# Mutations in a minibinder against a trichome birefringence-like protein

The target is a trichome birefringence-like C-terminal domain-containing protein from Mesangiospermae.

Target sequence: MSVEHAYKRAIETVFQWIQSDVNRTKTQIYFRTFAPVHFRGGDWKSGGTCHLETLPELDSSLMPSETWTQFKIFNEVFSSTSLLSQSGAFELQVLNITRMSSRRKDGHASLYYLPPGIGPAPMHRQDCSHWCLPGVPDSWNELLYALFLKRELRS

Starting binder sequence: RRDFRRRIRRLLRRLIRRVDRGGHDLGGRQIFDLGVVILIDDDGVVRVVLATFDDDDDFYFYIYTVRS

All structures and binding effects described here come from computation, and none has been measured.

## The binder's sheet and the target's Trp17 and Tyr7

The first mutant carries Leu39Val in the binder's first strand, where leucine rests against target Trp17, Thr27 and Ile29. The predicted effect is negative, and the starting design remains the parent sequence. Valine keeps these partners and adds target Val22, but binder Ile40 and Val49 lose contact with target Tyr30 and Val14, respectively. The shorter, β-branched side chain may disturb the surrounding packing.

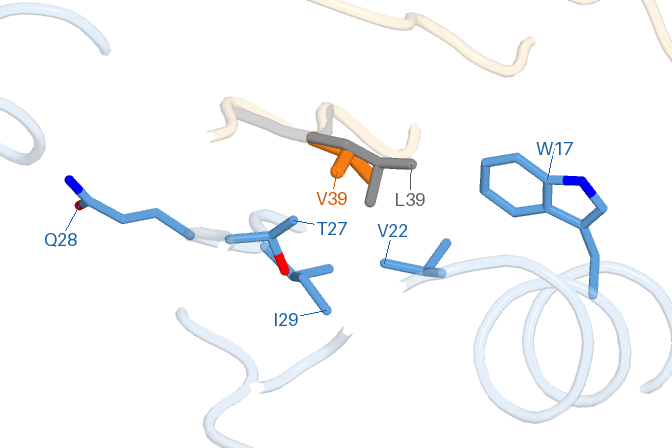
Leu39Val beside target Trp17, Val22, Thr27 and Ile29, with the old side chain gray, the new one orange and target residues blue. Throughout, dashed lines are the polar contacts of just the one model drawn; only those that persist from model to model count as bonds in the text.

The next mutant combines Ile16Arg, Val19Ala and Phe61Tyr. In the binder's helix, Ile16 touches target Pro137 and Asn141, while Val19 has no stable partner; Phe61, in the third strand, covers target Thr13, Val14 and Trp17. Predicted affinity is essentially unchanged, and the mutations are dropped. Arg16 makes no lasting contact, Ala19 meets target Leu133, and Tyr61 trades target Trp17 for Ala10. These changes may offset one another.

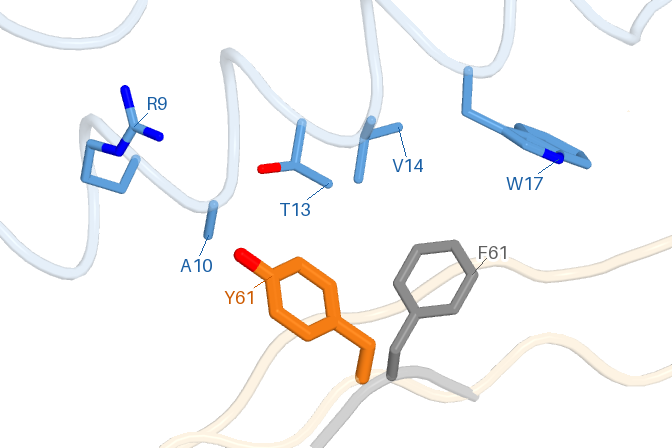
Phe61Tyr near target Ala10, Thr13, Val14 and Trp17.

Arg13Met, Leu34Met and Phe61Val come next. Helix residue Arg13 forms a salt bridge with target Glu142 and a backbone hydrogen bond to Asn141, and Leu34, in the first strand, lies against target Tyr7. The predicted effect is neutral, so the parent sequence stays. Met13 packs against both of arginine's partners, Met34 adds a backbone hydrogen bond to Tyr7, and Val61 loses phenylalanine's contacts. Neither that salt bridge nor the aromatic ring appears indispensable here.

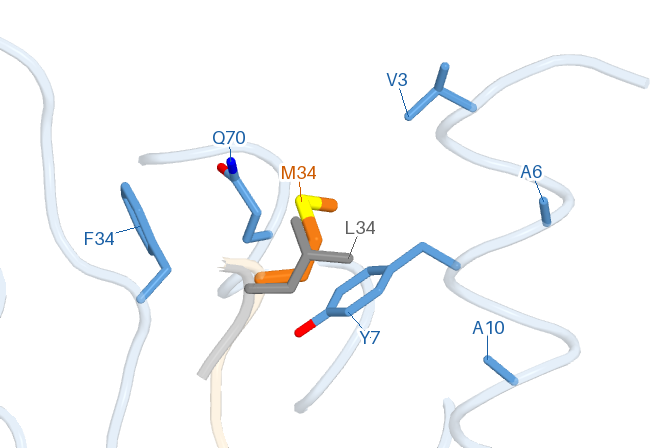
Leu34Met near target Tyr7, Ala10 and Gln70.

## The helix and the first strand

Leu12Gly, Arg13Leu and Leu34Ile alter the same contacts with target Glu142 and Tyr7, along with helix residue Leu12, which lies against target Leu144 and Tyr145 and makes a backbone hydrogen bond to Asn141. The result is a predicted loss, and the mutant is discarded. Gly12 only grazes Asn141, Leu13 shifts to target Leu133, and Ile34 contacts target Tyr7 and Ala10. Glycine removes a hydrophobic side chain and tends to destabilize helices, making it a plausible but unproven cause.

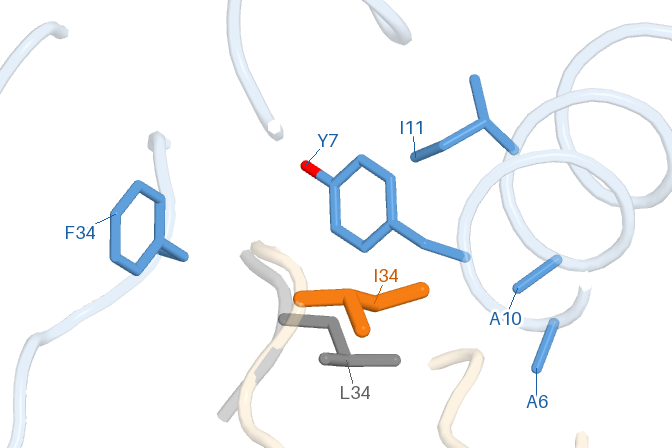
Leu34Ile near target Tyr7, Ala10 and Ile11.

Another mutant carries Arg9Met, Ile40Thr and Asp42Arg. Helix residue Arg9 pairs with target Glu142 and touches Tyr145. Ile40 contacts target Tyr30 and Phe148 while its backbone bonds to that of Gln28, and loop residue Asp42 bonds similarly to target Lys26. Predicted affinity decreases sharply, and the parent sequence is retained. No reliable bound structure emerges, so any explanation is tentative: a salt bridge is removed, a hydrophobic position turns polar, and a positive charge is placed near a lysine.

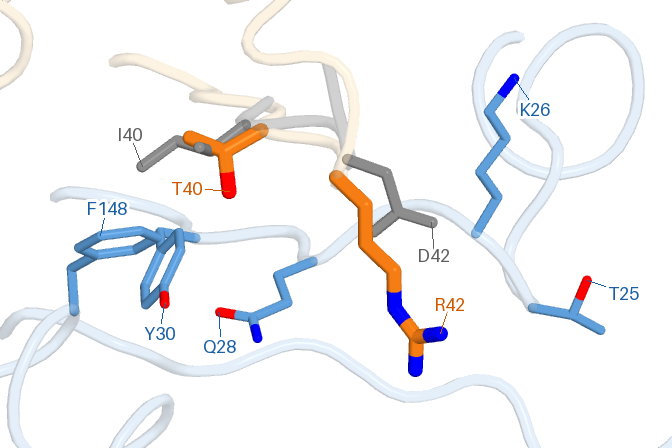
Ile40Thr and Asp42Arg with target Lys26, Gln28, Tyr30 and Phe148.

Ile38Met replaces a first-strand residue that touches target Leu144 and pairs with the backbone of target Tyr30. It is predicted to impair binding and is not kept. Methionine preserves both interactions, but binder Val49 and Ile63 lose contact with target Trp17. Isoleucine's β-branching favors strands and may hold the sheet in a better position.

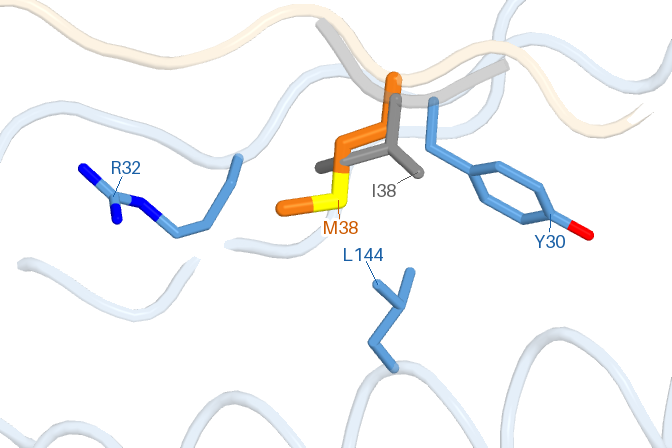
Ile38Met beside target Tyr30, Arg32 and Leu144.

Arg9Phe, Phe32Asp and Leu34Asp change the binder residues contacting target Glu142 and Tyr145, Trp44, and Tyr7, respectively. The predicted effect is negative, leaving the parent sequence in place. Phe9 scarcely reaches Glu142 and Asp32 has no consistent partner, although Asp34 gains hydrogen bonds to target Tyr7 and Gln70. The lost salt bridge and aromatic packing may outweigh these additions.

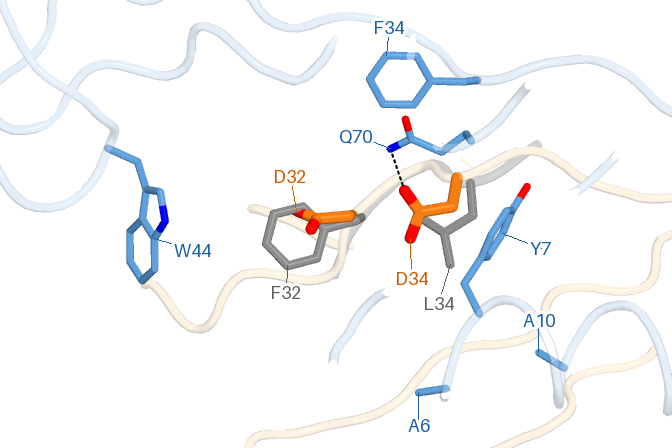
Leu34Asp and Phe32Asp near target Tyr7, Trp44 and Gln70.

Ile16Ala, Gly27Arg and Leu34Gln are introduced together. Ile16 touches target Pro137 and Asn141, loop residue Gly27 has no stable contact, and Leu34 rests on target Tyr7. Predicted affinity increases, and this mutant becomes the parent sequence. Ala16 retains Pro137, Arg27 finds no partner, and binder Asp20 gains a salt bridge with target Arg32. Gln34 keeps the Tyr7 packing and adds a backbone hydrogen bond to it, plus a hydrogen bond to target Gln70. Glutamine may help by making the same bonds as aspartate without its charge, though no mutation is tested separately.

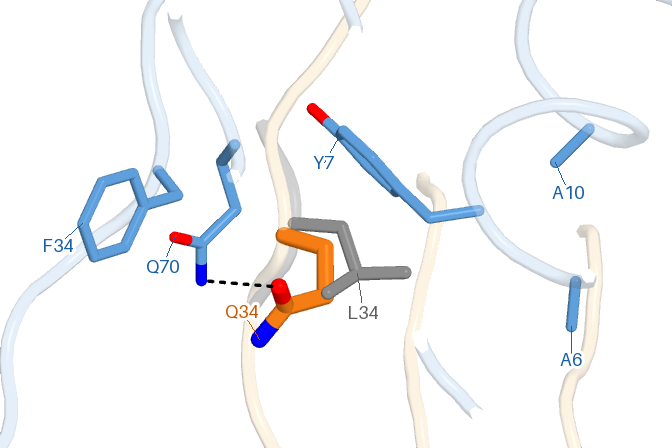
Leu34Gln near target Tyr7, Phe34 and Gln70.

## Loop, helix and second-strand positions

Leu26Gln alters a binder loop residue with no persistent target contact. Predicted binding barely moves, and the mutation is not adopted. Glutamine also stays clear of the target, which probably explains the tolerance.

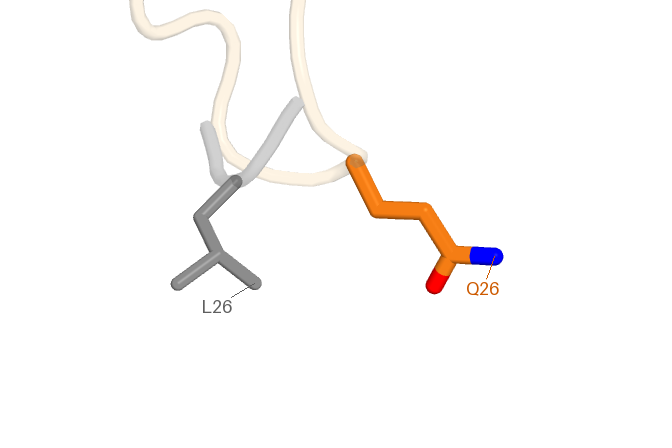
Leu26Gln, with no target residue near enough to be drawn.

The next combination is Arg13Lys, Leu15Phe and Arg47Lys. In the parent sequence, Arg13 pairs with target Glu142, Leu15 touches target Asn141, and second-strand Arg47 brushes target Trp17 and Val22. A predicted loss follows, and the mutant is set aside. Lys13 makes a backbone hydrogen bond to Asn141 but no salt bridge, while Phe15 and Lys47 lack stable contacts. Binder Ala16 and Asp20 also lose partners. Since an earlier mutant tolerates losing the Arg13 bridge, a broader disturbance of the helix seems likelier than that loss alone.

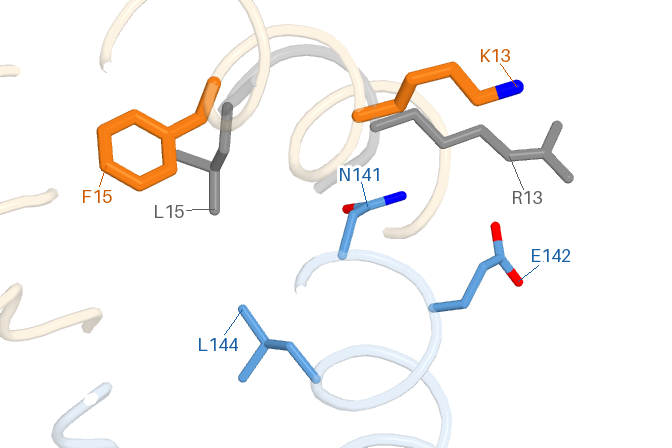
Arg13Lys and Leu15Phe near target Asn141, Glu142 and Leu144.

Phe53Thr removes a second-strand ring that now lies against target Val3 and Tyr7. The predicted effect is negligible, and the parent sequence stands. Threonine makes only marginal contact with Val3, suggesting that this packing contributes little.

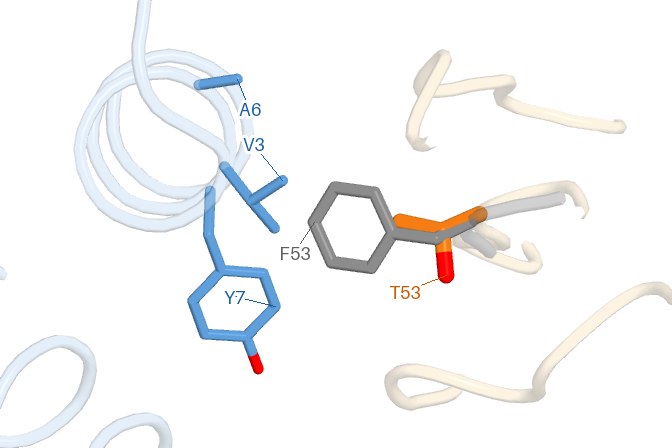
Phe53Thr near target Val3, Ala6 and Tyr7.

Arg21Gln, Leu39Ala and Arg47Glu follow. Helix residue Arg21 touches target Leu133, Leu39 sits against target Trp17, Val22 and Thr27, and Arg47 lies at the edge of that patch. This combination is predicted to impair binding and is dropped. Gln21 and Glu47 have no lasting partners, and Ala39 only skims target Thr27, Gln28 and Ile29. Together with Leu39Val, this suggests that the site prefers leucine's length, although the other mutations may contribute.

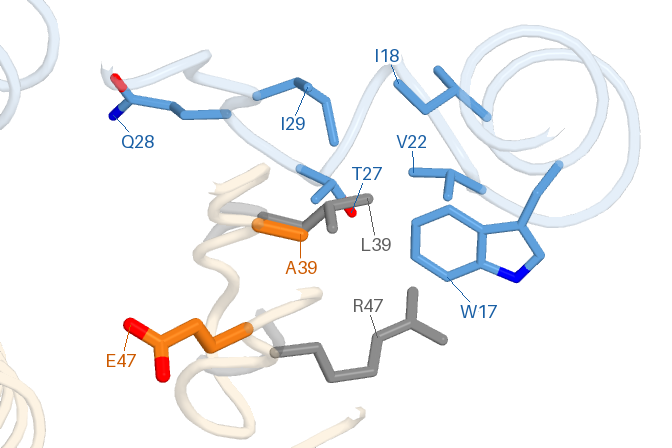
Leu39Ala and Arg47Glu near target Trp17, Val22, Thr27 and Ile29.

Ala16Gln, Ile31Leu and Phe32Gln are tested as a group. Ala16 touches target Pro137, Ile31 makes a backbone hydrogen bond to target His130, and Phe32 covers target Trp44 and Ser129. Predicted affinity decreases, so none is carried forward. Gln16 hydrogen-bonds to target Arg32 and packs more widely, but binder Asp20 loses its bridge to that arginine. Leu31 keeps its bond, and Gln32 bonds to Ser129 but leaves Trp44. As with Phe32Asp, a polar side chain may be a poor substitute for ring packing.

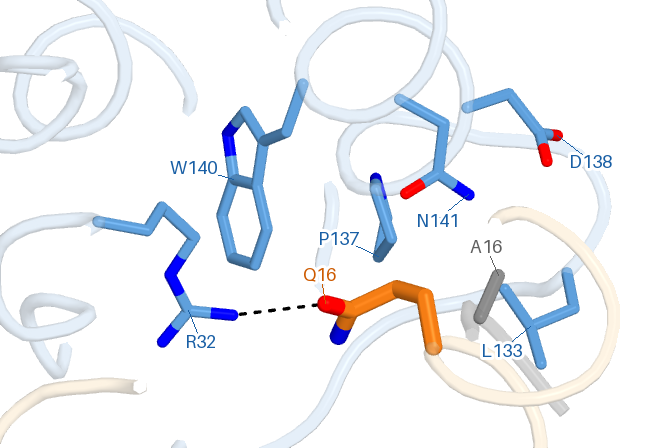
Ala16Gln among target Arg32, Pro137, Trp140 and Asn141.

## The helix ends and the surrounding sheet

Arg5Phe, Val36Ala and Ala51Ile span three structural elements. Helix residue Arg5 touches target Leu149, first-strand Val36 packs against target Arg32 and pairs with its backbone, and second-strand Ala51 currently has no stable contact. The mutant shows a predicted gain and becomes the parent sequence. Phe5 contacts target Phe148, Leu149 and Glu152, Ile51 reaches target Val14, and Ala36 retains just the backbone bond. Added hydrophobic burial probably outweighs the loss of binder Asp20's salt bridge, but the individual contributions are unresolved.

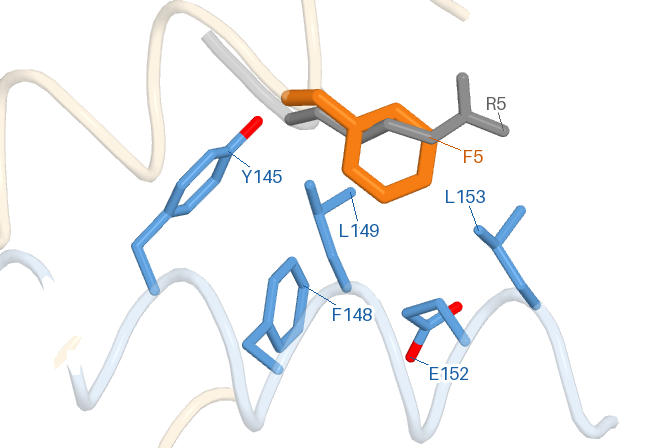
Arg5Phe beside target Phe148, Leu149 and Glu152.

Leu50Ile changes a second-strand residue in slight contact with target Arg32. Predicted affinity stays about level, and leucine is retained. Isoleucine has no regular partner, consistent with a peripheral position; a new salt bridge between binder Asp43 and target Lys26 brings no evident benefit.

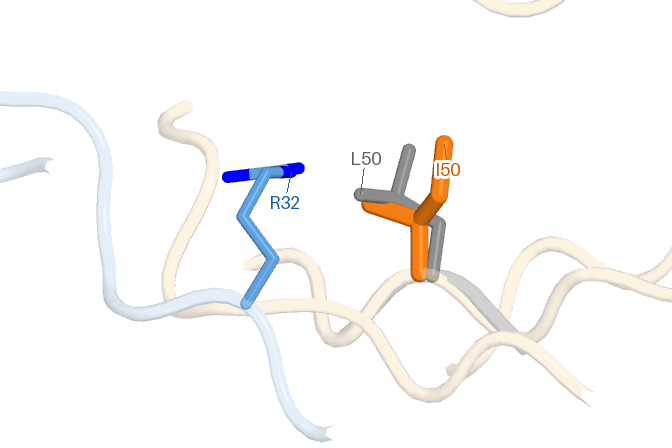
Leu50Ile near target Arg32.

Asp42Gln neutralizes the loop residue that packs against target Lys26 and bonds to its backbone. The predicted effect is neutral, and the parent sequence is unchanged. Glutamine keeps both interactions, so a negative charge appears unnecessary here.

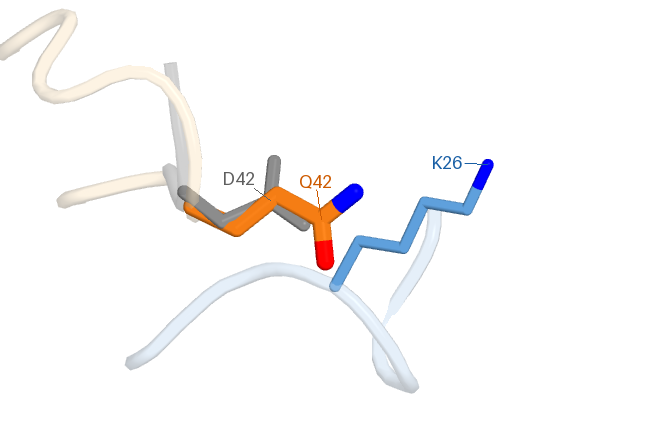
Asp42Gln beside target Lys26.

Arg9Lys, Leu12Phe and Gln34Leu revisit three contact sites. Arg9 engages target Glu142 and Tyr145, Leu12 engages target Asn141, Leu144 and Tyr145, and Gln34 engages target Tyr7 and Gln70. The predicted effect is negative, and the mutant is discarded. Lys9 has no stable partner, Phe12 loses Tyr145, and Leu34 loses the Gln70 bond. Binder Arg13 also releases Glu142. The bulkier ring may displace the helix, but any of the three mutations could contribute.

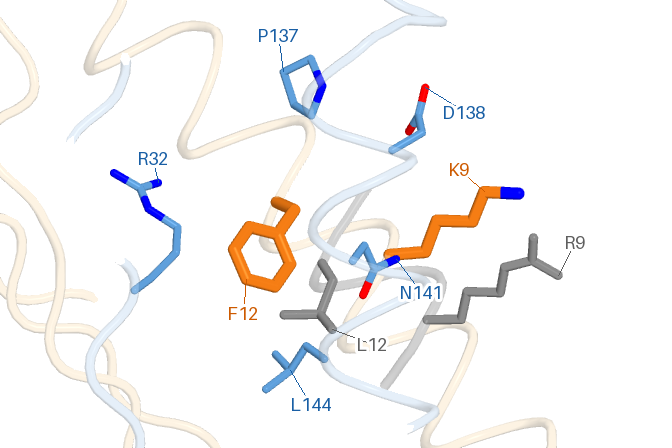
Leu12Phe and Arg9Lys near target Pro137, Asn141 and Leu144, with the old binder superimposed on the new pose.

Phe61Arg replaces the third-strand ring lying across target Ala10, Thr13 and Val14. Binding is predicted to remain similar, and phenylalanine stays. Arginine touches only Thr13, while binder Asp20 regains its bridge to target Arg32. With the tyrosine and valine mutants, this points to a permissive position.

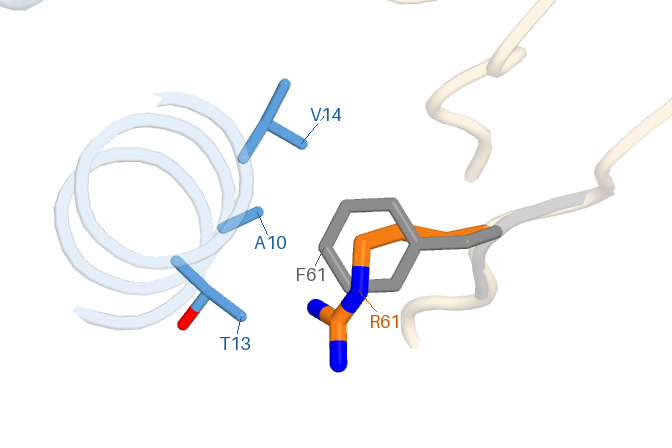
Phe61Arg near target Ala10, Thr13 and Val14.

Gly23Met changes a residue at the helix's C-terminal end that lightly touches target Asp127 and His130. It is predicted to improve binding and is carried forward. Methionine has no stable target contact, so direct packing does not explain the result. Binder Arg27 now hydrogen-bonds to the backbone of target Tyr113, and methionine may act indirectly by stabilizing the helix or repositioning the following loop.

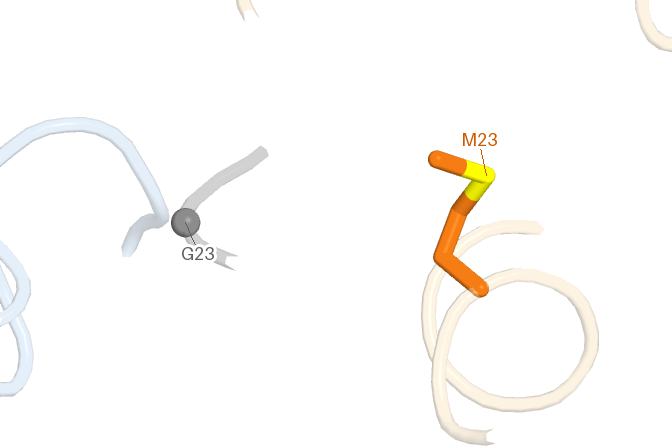
Gly23Met with the old binder superimposed on the new pose and no target residue close enough to show.

## The interface as a whole

The best design carries Arg5Phe, Ile16Ala, Gly23Met, Gly27Arg, Leu34Gln, Val36Ala and Ala51Ile. It shows a large predicted gain over the starting design, and its interface is modelled with confidence.

Final binder sequence: RRDFFRRIRRLLRRLARRVDRGMHDLRGRQIFDQGAVILIDDDGVVRVVLITFDDDDDFYFYIYTVRS

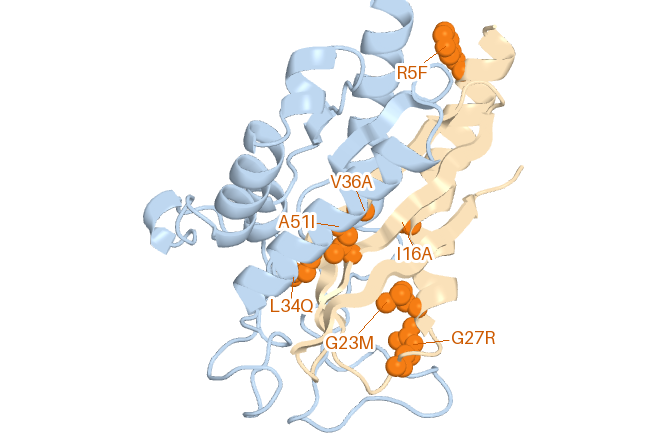
The final complex, with the target pale blue, the binder pale orange and side chains that differ from the start as orange spheres.

The predictions favor a binder strand that pairs, through positions 36, 38, 40 and 42, with the target backbone from Arg32 to Lys26. Single mutations support isoleucine at 38, against target Leu144, and leucine at 39, against target Trp17 and Thr27.

The evidence for other contacts comes from combined mutations and is less certain. On the helix, it favors phenylalanine at 5 against target Phe148 and Leu149, arginine at 9 for target Glu142, leucine at 12 against target Leu144 and Tyr145, and alanine at 16 by target Pro137. In the sheet, it favors phenylalanine at 32 for target Trp44, glutamine at 34 for target Tyr7 and Gln70, and isoleucine at 40 and 51 for target Phe148 and Val14, respectively.

Methionine is preferred to glycine at binder position 23, while positions 26, 50, 53 and 61 tolerate the replacements tested. The predictions argue against shortening Leu39, placing methionine at 38, replacing Arg9 or Leu12, making position 32 polar, and above all combining Arg9Met, Ile40Thr and Asp42Arg.